# Nanobody variants against a SnoaL-like domain-containing protein

The target, a SnoaL-like domain-containing protein: MPNPPHGVRSTVQERRDFAEAYFAAAKSPDREQYLSLFHETAVVHDEGRSHEGLAGVRRWRDAVPPVRYRLREVTGPPAALRALAEVAGDFPGSPVTLCFTFERDEQGRITRLDITP

The starting nanobody: EVQLVESGGGVVQPGGSLRLSCAASGFTFSSYSLEWYRQAAGIERELIASISTGGGTNYVDSVKGRFTISRDNSENTMYLQMNSLRAEDTGLYYCAAENLWSYSPDDDYWGQGTLVTVSS

Predicted structure:
């Protein structure tokens, strides 16, 4: 029997794969692996503050306490993905559902991440 | 009845190879992302490799190129092929399973660990 075609996936599956990869890297204690998802000039906007470049993203990420993620929805085109994720941890108001909006370049690197309620 | 059972640990010389297995039962294996963690004496457990439900892999820099994570959903088993082993790879190796899409907060499962010792 012929093997099924490799790499054939729906756009829905591609979006889910990216979101799963992002949150897997976010869970990892290796900060370099997390940062490798980002373009050198990326901006993260979270809690009304902007964190610019890999140095800014590193400082922001180092300040995030340990949290757990559960995905609820991933939508949008490859260059502007939106993920709804439940975030849980040792903080008032946990768990909370947040919207993660990813802008990505042609190589799939994150150029902007907005995290909003 | 959920079980994750690691095997394949042992004593090996630097530069050697080992293959760890994680046999799973009691849950829908194909719906879970799978992970290997390593814990050296006196150090917190660290995630070293993961494999998603779609087969995508992630590795920490210290094991990239030397370790390969894989899964066989027909055998409900995850593997870690460890090549070019170094003394710093010594530790207790745990497998874990996570369903990122679950609405249950307690869906993470853990094995008991298998010991890897790299010494001359």
């Amino acid at each position: 029997m012929p093997n099924p075609p490799h790499g054939v996936r729906s756009t829905v599956q591609e979006r889910r794969d990216f979101a799963e990869a992002y949150f897997a890297a976010a869970k990892s204690p290796d900060r370099e692996q997390y940062l490798s998802l980002f373009h050198e000039t990326a901006v993260v906007h979270d809690e009304g503050r902007s964190h610019e470049g890999l140095a800014g993203v590193r400082r922001w990420r180092d300040a995030v306490p340990p949290v757990r993620y559960r995905l609820r929805e991933v939508t949008g085109p490859p260059a502007a993905l939106r993920a709804l994720a439940e975030v849980a941890g040792d903080f008032p108001g946990s768990p909370v559902t947040l919207c993660f909006t990813f802008e990505r370049d042609e190589q799939g690197r994150i150029t902007r991440l907005d995290i909003t309620p | 009845e959920v079980q994750l059972v690691e095997s394949g640990g042992g004593v090996v010389q630097p530069g050697g190879s080992l293959r760890l297995s994680c046999a799973a039962s009691g849950f829908t294996f194909s719906s879970y992302s799978l992970e290997w963690y390593r814990q050296a004496a006196g150090i917190e457990r660290e995630l070293i490799a993961s494999i998603s439900t779609g087969g995508g892999t992630n590795y920490v820099d210290s094991v990239k190129g030397r370790f390969t994570i894989s899964r066989d959903n027909s055998e409900n088993t995850m593997y870690l092929q460890m090549n070019s082993l170094r003394a710093e790879d010594t530790g207790l190796y745990y497998c874990a399973a996570e369903n990122l899409w679950s609405y249950s907060p307690d869906d993470d499962y853990w094995g008991q660990g298998t010991l890897v010792t790299v010494s001359s």

All structures and binding outcomes described here were predicted by computation, and none was measured.

## CDR3 and the target's basic side chains

The first design put aspartate in place of the binder's Ser104 (numbered sequentially along the chain), a CDR3 residue that only grazed the target's Arg70. Compared with the start, it was predicted to enhance affinity, and it became the current lead. Asp104 still only grazed Arg70, while the binder's Thr53 gained a backbone hydrogen bond to the target's Glu20. A negative charge near the arginine may have helped even without a salt bridge.

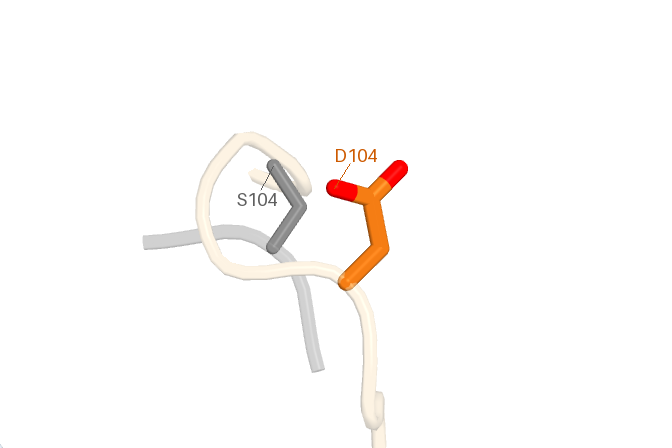
Aspartate in place of Ser104, with the old side chain gray and the new one orange; target residues, blue in close-ups, were too distant to draw here. Only one of the repeated predictions is pictured each time, with dashes for its possible hydrogen bonds; only those that persist from model to model count as bonds in the text.

Next came threonine in place of Glu98, which had formed salt bridges with the target's Lys27 and Arg70. This replacement tended to improve modelled binding and was carried forward. Thr98 rested against Lys27 and hydrogen-bonded to it. The binder's Glu46, Leu47 and Val60 gained packing against the target's Asp30, Ala25 and Glu32, respectively, which perhaps outweighed losing the salt bridges and a backbone hydrogen bond to the target's Arg72.

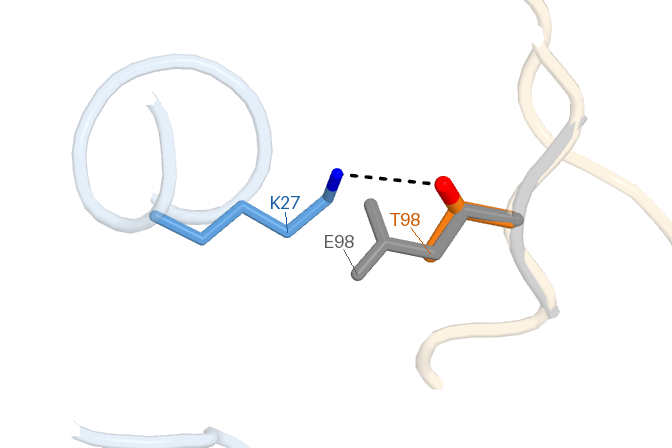
Threonine in place of Glu98 beside the target's Lys27, with the old binder overlaid on the new pose.

## The loops facing the target's helix and strand

One design combined asparagine in place of Ser33, tyrosine in place of Asn58 and isoleucine in place of Tyr103. The old contacts were light: Ser33 with the target's Glu20, Asn58 with its Ala21, Gln33 and Leu37, and Tyr103 with its Arg70. Computed binding was far weaker than for the current lead. The binder could not be placed reliably, and such light contacts did not explain why.

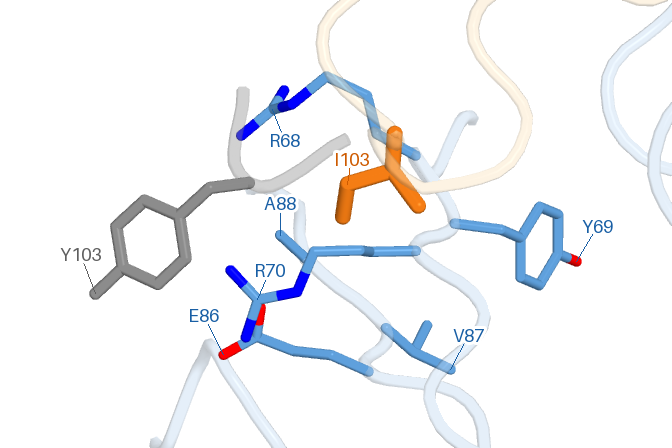
Isoleucine in place of Tyr103, overlaid on the earlier pose near the target's Arg68, Tyr69 and Arg70.

Glutamine in place of Trp101 was paired with arginine in place of Tyr103. The tyrosine had skimmed the target's Arg70, whereas the tryptophan lay against its Arg16, Glu20, Leu71 and Val74 and hydrogen-bonded to Glu20. Introduced together, they severely impaired predicted binding and left the pose uncertain. Either losing the broad indole ring or adding positive charge near Arg70 could have been responsible.

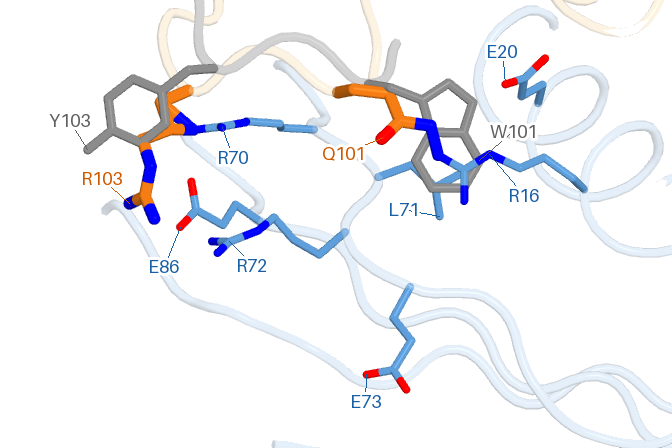
Glutamine in place of Trp101 and arginine in place of Tyr103, near the target's Arg16, Glu20 and Arg70.

Valine in place of Leu100 changed a residue that packed against the target's Glu20 and Phe23 and shared a backbone-to-backbone hydrogen bond with its Leu71. Against the current lead, predicted binding was far weaker, with no dependable pose. Valine, shorter and branched nearer the backbone, may have fitted poorly in this particular arrangement of the loops.

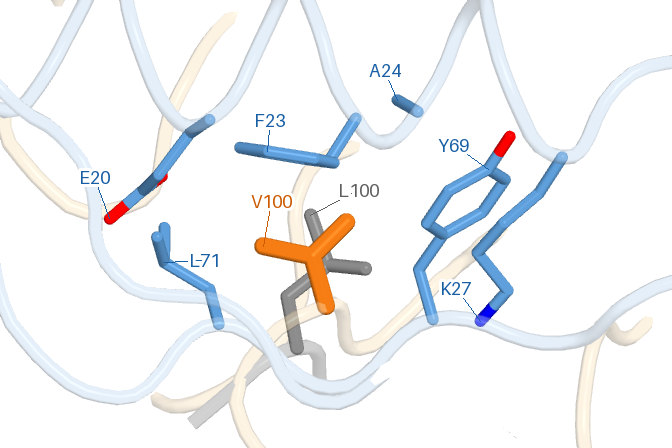
Valine in place of Leu100, near the target's Glu20, Phe23 and Leu71.

Another design used glutamine in place of Gly55, which brushed the target's Asp17, and alanine in place of Tyr103, which brushed its Arg70. It was predicted to reduce affinity sharply, and no clear binding geometry emerged. Glycine's flexibility or tyrosine's bulk may have supported a loop's shape, but the two effects could not be separated.

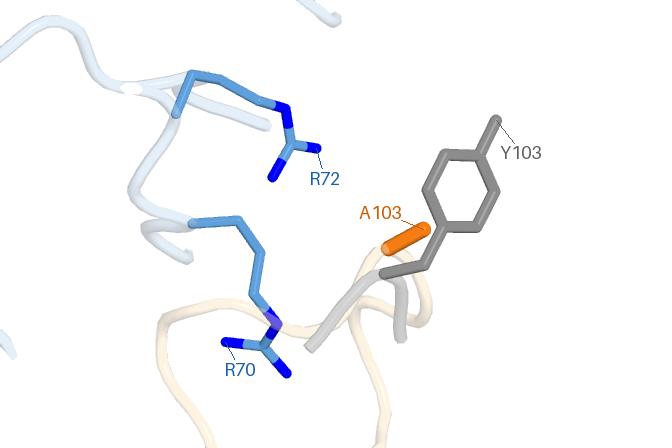
Alanine in place of Tyr103, beside the target's Arg70 and Arg72.

Isoleucine in place of Leu100 kept the size of the side chain that lay against the target's Glu20 and Phe23. It tended to worsen modelled binding greatly and gave no trustworthy pose. Like valine, isoleucine branches at its first side-chain carbon, which suggested that shape mattered more than hydrophobicity in this background.

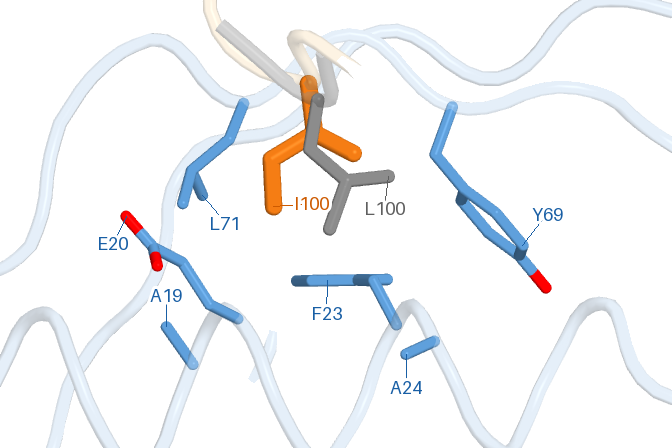
Isoleucine in place of Leu100, near the target's Glu20, Phe23 and Ala24.

Tyrosine in place of Asn58 came with leucine in place of Trp101 and aspartate in place of Pro105. Asn58 had lightly met the target's Ala21, Gln33 and Leu37, and Pro105 its Arg70, while Trp101 spanned its helix and strand. The calculation gave much weaker binding and no settled pose. Leucine's smaller surface and inability to hydrogen-bond to the target's Glu20 were plausible causes, though not isolated here.

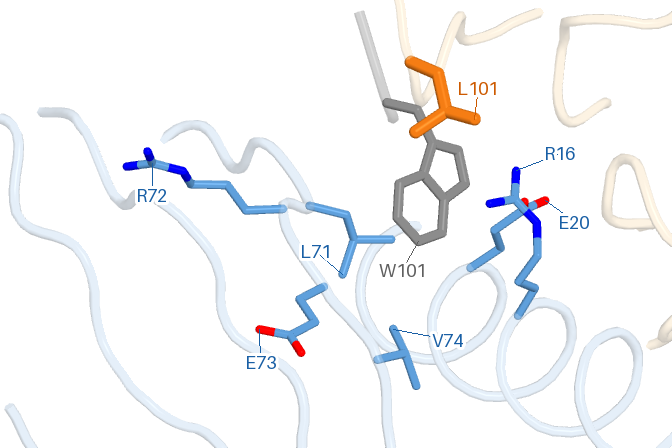
Leucine in place of Trp101, overlaid on the earlier pose near the target's Arg16, Glu20, Leu71 and Val74.

## Around the target's Asp17 and Glu20

Serine in place of Gly54 added a small side chain where CDR2 just reached the target's Arg9, Gln13 and Asp17. In this binder it badly impaired predicted binding, and the complex could not be modelled with confidence. The loop may have needed a backbone conformation that glycine adopts more easily.

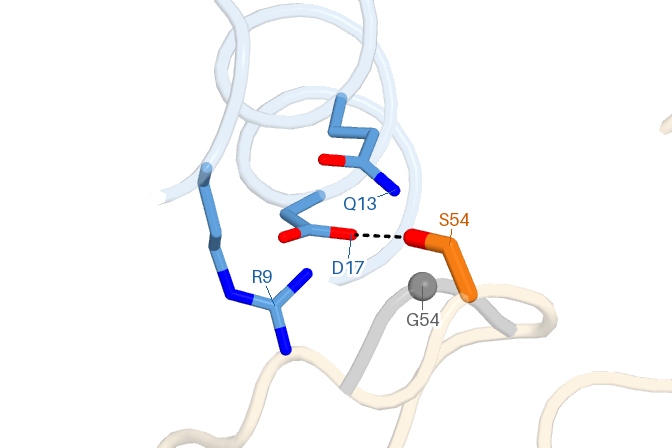
Serine in place of Gly54, near the target's Arg9, Gln13 and Asp17.

Phenylalanine in place of Trp101 kept an aromatic ring at the position touching the target's Arg16, Glu20, Leu71 and Val74. Relative to the current lead, expected binding was far weaker, with no reliable placement. This single replacement suggested that aromaticity was not enough, since phenylalanine lacks both the indole's breadth and the NH group that can bond to Glu20.

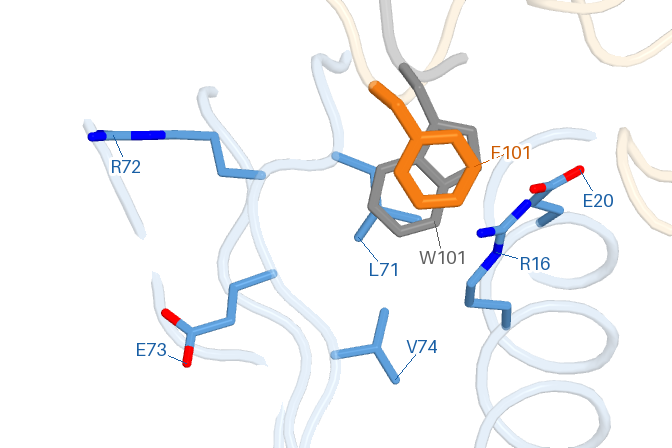
Phenylalanine in place of Trp101, among the target's Arg16, Glu20, Leu71 and Val74.

The next design carried asparagine in place of Ser52, glutamate in place of Asn58 and leucine in place of Pro105. Ser52 had hydrogen-bonded to the target's Asp17 and sat against both it and Glu20; the other two made marginal contacts. The combination was predicted to reduce affinity greatly, and its pose was unresolved. Disturbing the serine's bond or bringing glutamate toward an acidic helix might have contributed.

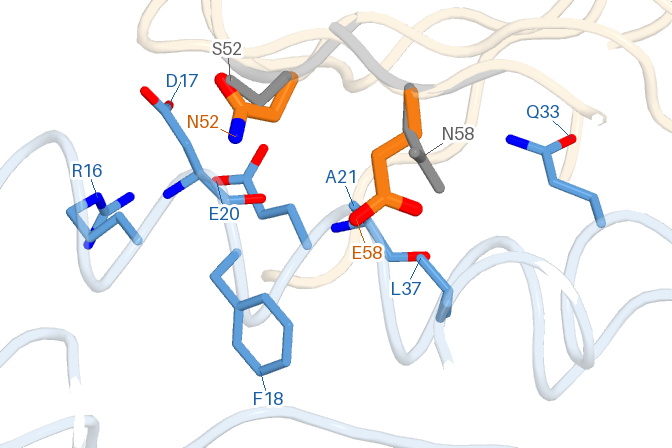
Glutamate in place of Asn58 and asparagine in place of Ser52, overlaid on the earlier pose near the target's Asp17, Glu20 and Gln33.

Histidine in place of Ser33 enlarged a CDR1 residue that scarcely reached the target's Glu20. It tended to leave modelled binding about the same and was not kept. His33 hydrogen-bonded to Glu20 and packed against it and the target's Ala24, and the binder's Tyr37 bonded to the target's Ser28. Lost packing against the target's Ala25 and Asp30 may have offset these gains.

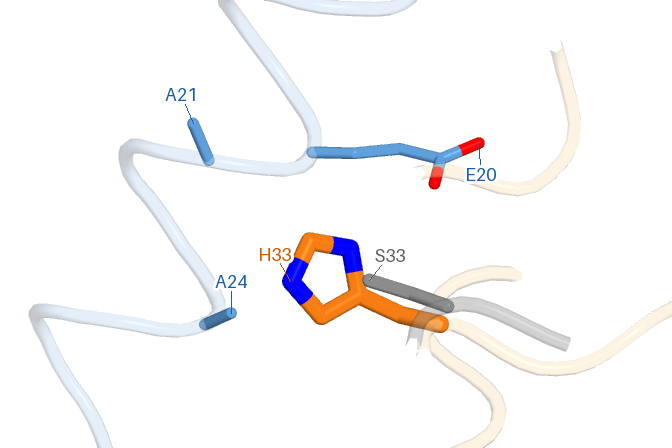
Histidine in place of Ser33, beside the target's Glu20, Ala21 and Ala24.

Tyrosine in place of Trp101, tyrosine in place of Ser102 and tryptophan in place of Asp106 were tried together. Trp101 had bridged the target's helix and strand, Ser102 had grazed its Arg70, and Asp106 had formed a salt bridge with its Arg68. Computed binding was much weaker, without a credible pose. Losing both the indole and a charge pair while adding bulk probably disrupted CDR3's fit.

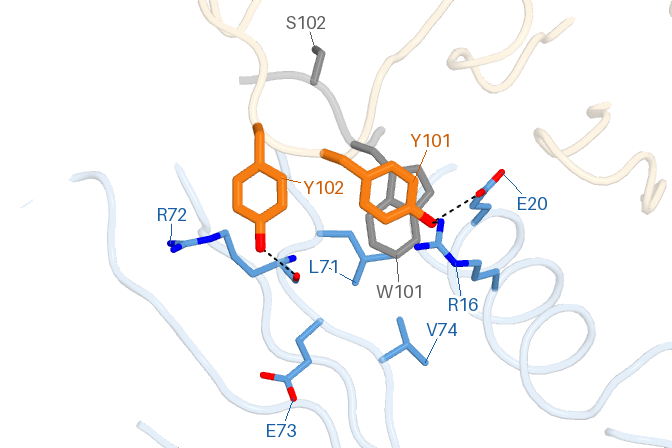
Tyrosines in place of Trp101 and Ser102, near the target's Arg16, Glu20, Leu71 and Arg72.

## The binder's CDR2 and position 100

A further design put threonine in place of Ser52, glutamate in place of Thr98 and valine in place of Leu100. The old residues had hydrogen-bonded to the target's Asp17, Lys27 and Leu71, respectively, the last through the backbone. Introduced together, these replacements improved predicted binding, and all three entered the current lead.

The pose shifted. Glu98 regained salt bridges with the target's Lys27 and Arg70, Val100 packed against its Glu20 and Leu71 while keeping the backbone bond, and Thr52 only skimmed the helix. The binder's Leu47, Asn58 and Tyr59 gained contacts with the target's loop from Ser28 to Asp30. Valine alone had fared badly, and glutamate had earlier ranked below threonine, so their value apparently depended on the accompanying residues and the pose.

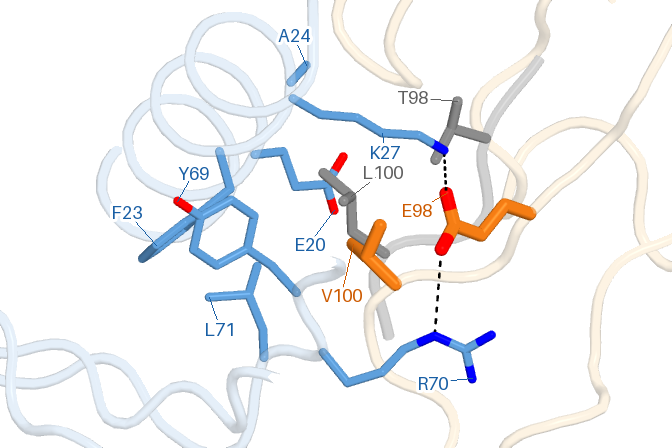
Valine in place of Leu100 and glutamate in place of Thr98, near the target's Glu20, Lys27, Arg70 and Leu71.

Serine in place of Thr52 was then combined with alanine in place of Val100 and methionine in place of Asp104. Thr52 had lightly met the target's helix, Val100 had rested against its Glu20 and Leu71, and Asp104 had made a backbone hydrogen bond with its Arg70. Versus the current lead, predicted binding was far weaker and the pose uncertain. Reduced packing at position 100 or the lost negative charge at 104 could have accounted for this.

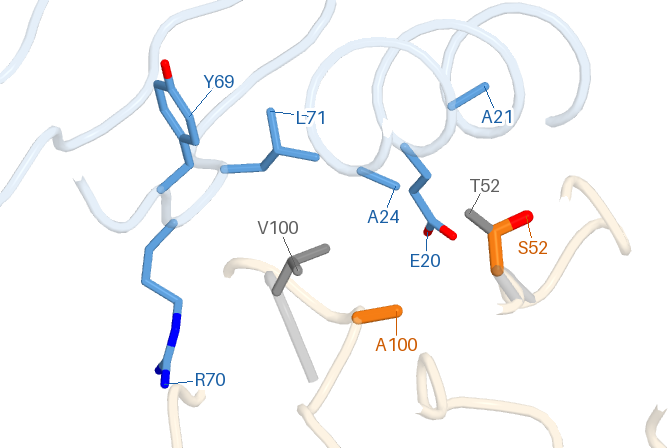
Alanine in place of Val100 and serine in place of Thr52, overlaid on the earlier pose near the target's Glu20, Ala24 and Leu71.

Proline in place of Gly56, which had no consistent target contact, accompanied tyrosine in place of Val100, which touched the target's Glu20 and Leu71. The pair was predicted to enhance affinity and was carried forward. Pro56 settled against the target's Ala21, and Tyr100 against its Ala24 while retaining the backbone bond to Leu71. The binder's Ser102 and Asp104 lost backbone bonds to the target's Arg70, but Glu98 gained packing there. The small alanines probably left room for rings to lie against the helix, though neither replacement could be credited alone.

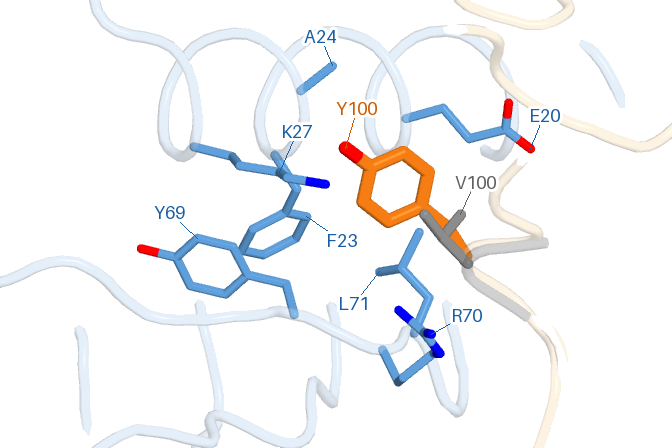
Tyrosine in place of Val100, near the target's Phe23, Ala24, Lys27 and Leu71.

## The binder's Tyr103 and the wider interface

One design brought tyrosine in place of Glu35, phenylalanine in place of Trp101 and leucine in place of Tyr103. Glu35 had formed a salt bridge with the target's Lys27, Trp101 had covered its Arg16, Glu20, Leu71 and Val74, and Tyr103 had leaned on its Arg72. Together they tended to worsen modelled binding severely. Tyr35 packed against Lys27 without pairing charges, Phe101 kept only Arg16 and Leu71, and Leu103 hardly reached Arg72. These losses likely outweighed new contacts elsewhere with Glu20.

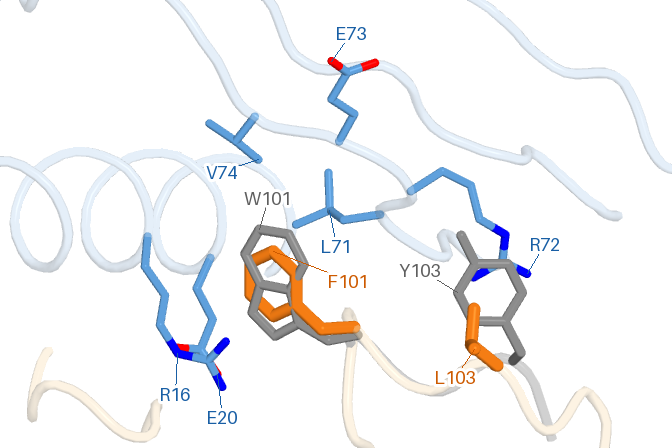
Phenylalanine in place of Trp101 and leucine in place of Tyr103, near the target's Arg16, Leu71 and Arg72.

Tyrosine in place of Glu35 was also tried with phenylalanine in place of Asn58 and isoleucine in place of Tyr103. Glu35 and Tyr103 had engaged the target's Lys27 and Arg72, and Asn58 its Ala25, Ser28 and Asp30. Computed binding was far weaker. Tyr35 and Ile103 made only glancing contacts, Phe58 lay against the target's Ala24, Ala25 and Gln33, and the binder's Tyr59 lost its backbone bond to Asp30. The new packing apparently could not make up for the lost contacts.

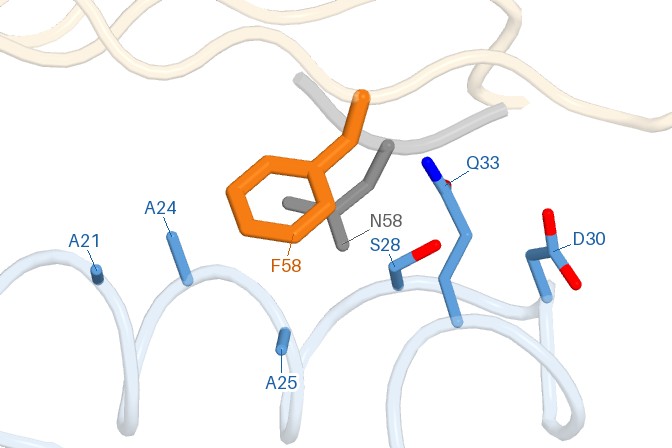
Phenylalanine in place of Asn58, near the target's Ala24, Ala25, Asp30 and Gln33.

Glutamine in place of Thr52 came with serine in place of Tyr100 and histidine in place of Tyr103. Thr52 had grazed the target's helix, while the tyrosines rested against its Ala24 and Arg72. In this binder, the replacements greatly impaired predicted binding and yielded no dependable pose. Shrinking both tyrosines may have removed useful packing, although crowding by glutamine was also possible.

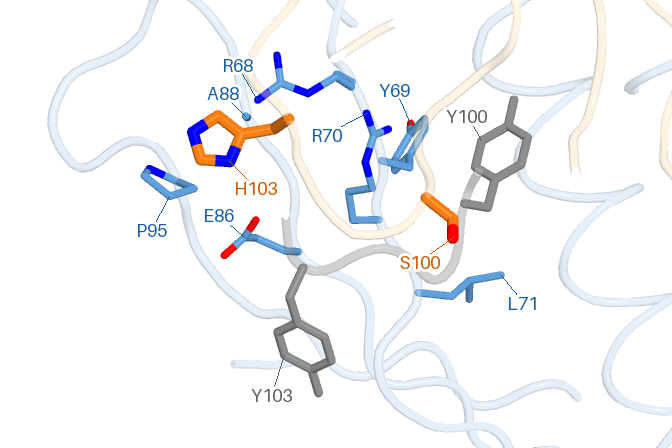
Serine in place of Tyr100 and histidine in place of Tyr103, overlaid on the earlier pose near the target's Tyr69, Arg70 and Leu71.

## The interface as a whole

The best design overall: EVQLVESGGGVVQPGGSLRLSCAASGFTFSSYSLEWYRQAAGIERELIASITTGGPTNYVDSVKGRFTISRDNSENTMYLQMNSLRAEDTGLYYCAAENYWSYDPDDDYWGQGTLVTVSS

It carried threonine in place of Ser52, proline in place of Gly56, tyrosine in place of Leu100 and aspartate in place of Ser104, with position 98 back at glutamate. It was predicted to bind far better than the start, and its interface was modelled with confidence.

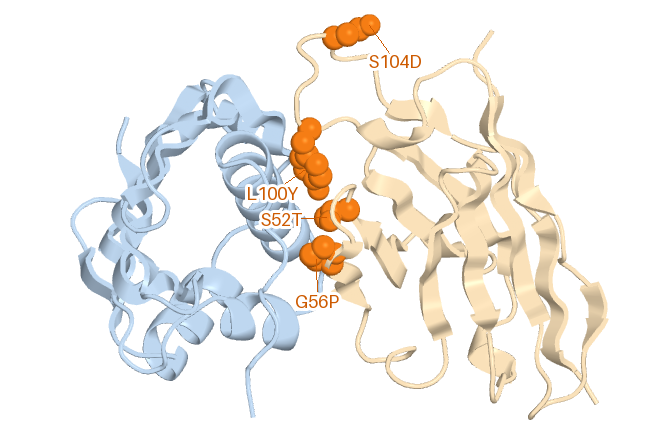
The final complex, with the target pale blue, the binder pale orange and side chains that differ from the start as orange spheres.

The predictions favored a binder whose CDR3 spanned the target's helix and strand. Trp101 covered the target's Arg16, Leu71 and Val74 and hydrogen-bonded to its Glu20, Tyr103 lay against its Arg72, and position 100 paired backbones with its Leu71. Acidic side chains suited the target's basic patch, with the binder's Glu35 and Glu98 both meeting Lys27, Glu98 also reaching Arg70, and aspartate preferred to serine at 104. Pro56 and Tyr100 were favored as a pair against the target's helical alanines, while the binder's Leu47, Asn58, Tyr59, Val60 and Lys64 held the target's loop from Ser28 to Asp30.

The predictions argued against replacing the binder's Trp101, even with another aromatic residue, and against serine in place of Gly54. Designs that replaced Glu35, Asn58 or Tyr103, or put alanine or serine at 100, also fared badly, although those changes always came with others. Preferences at positions 98 and 100 depended on context, so those side chains were best judged together with the rest of the design.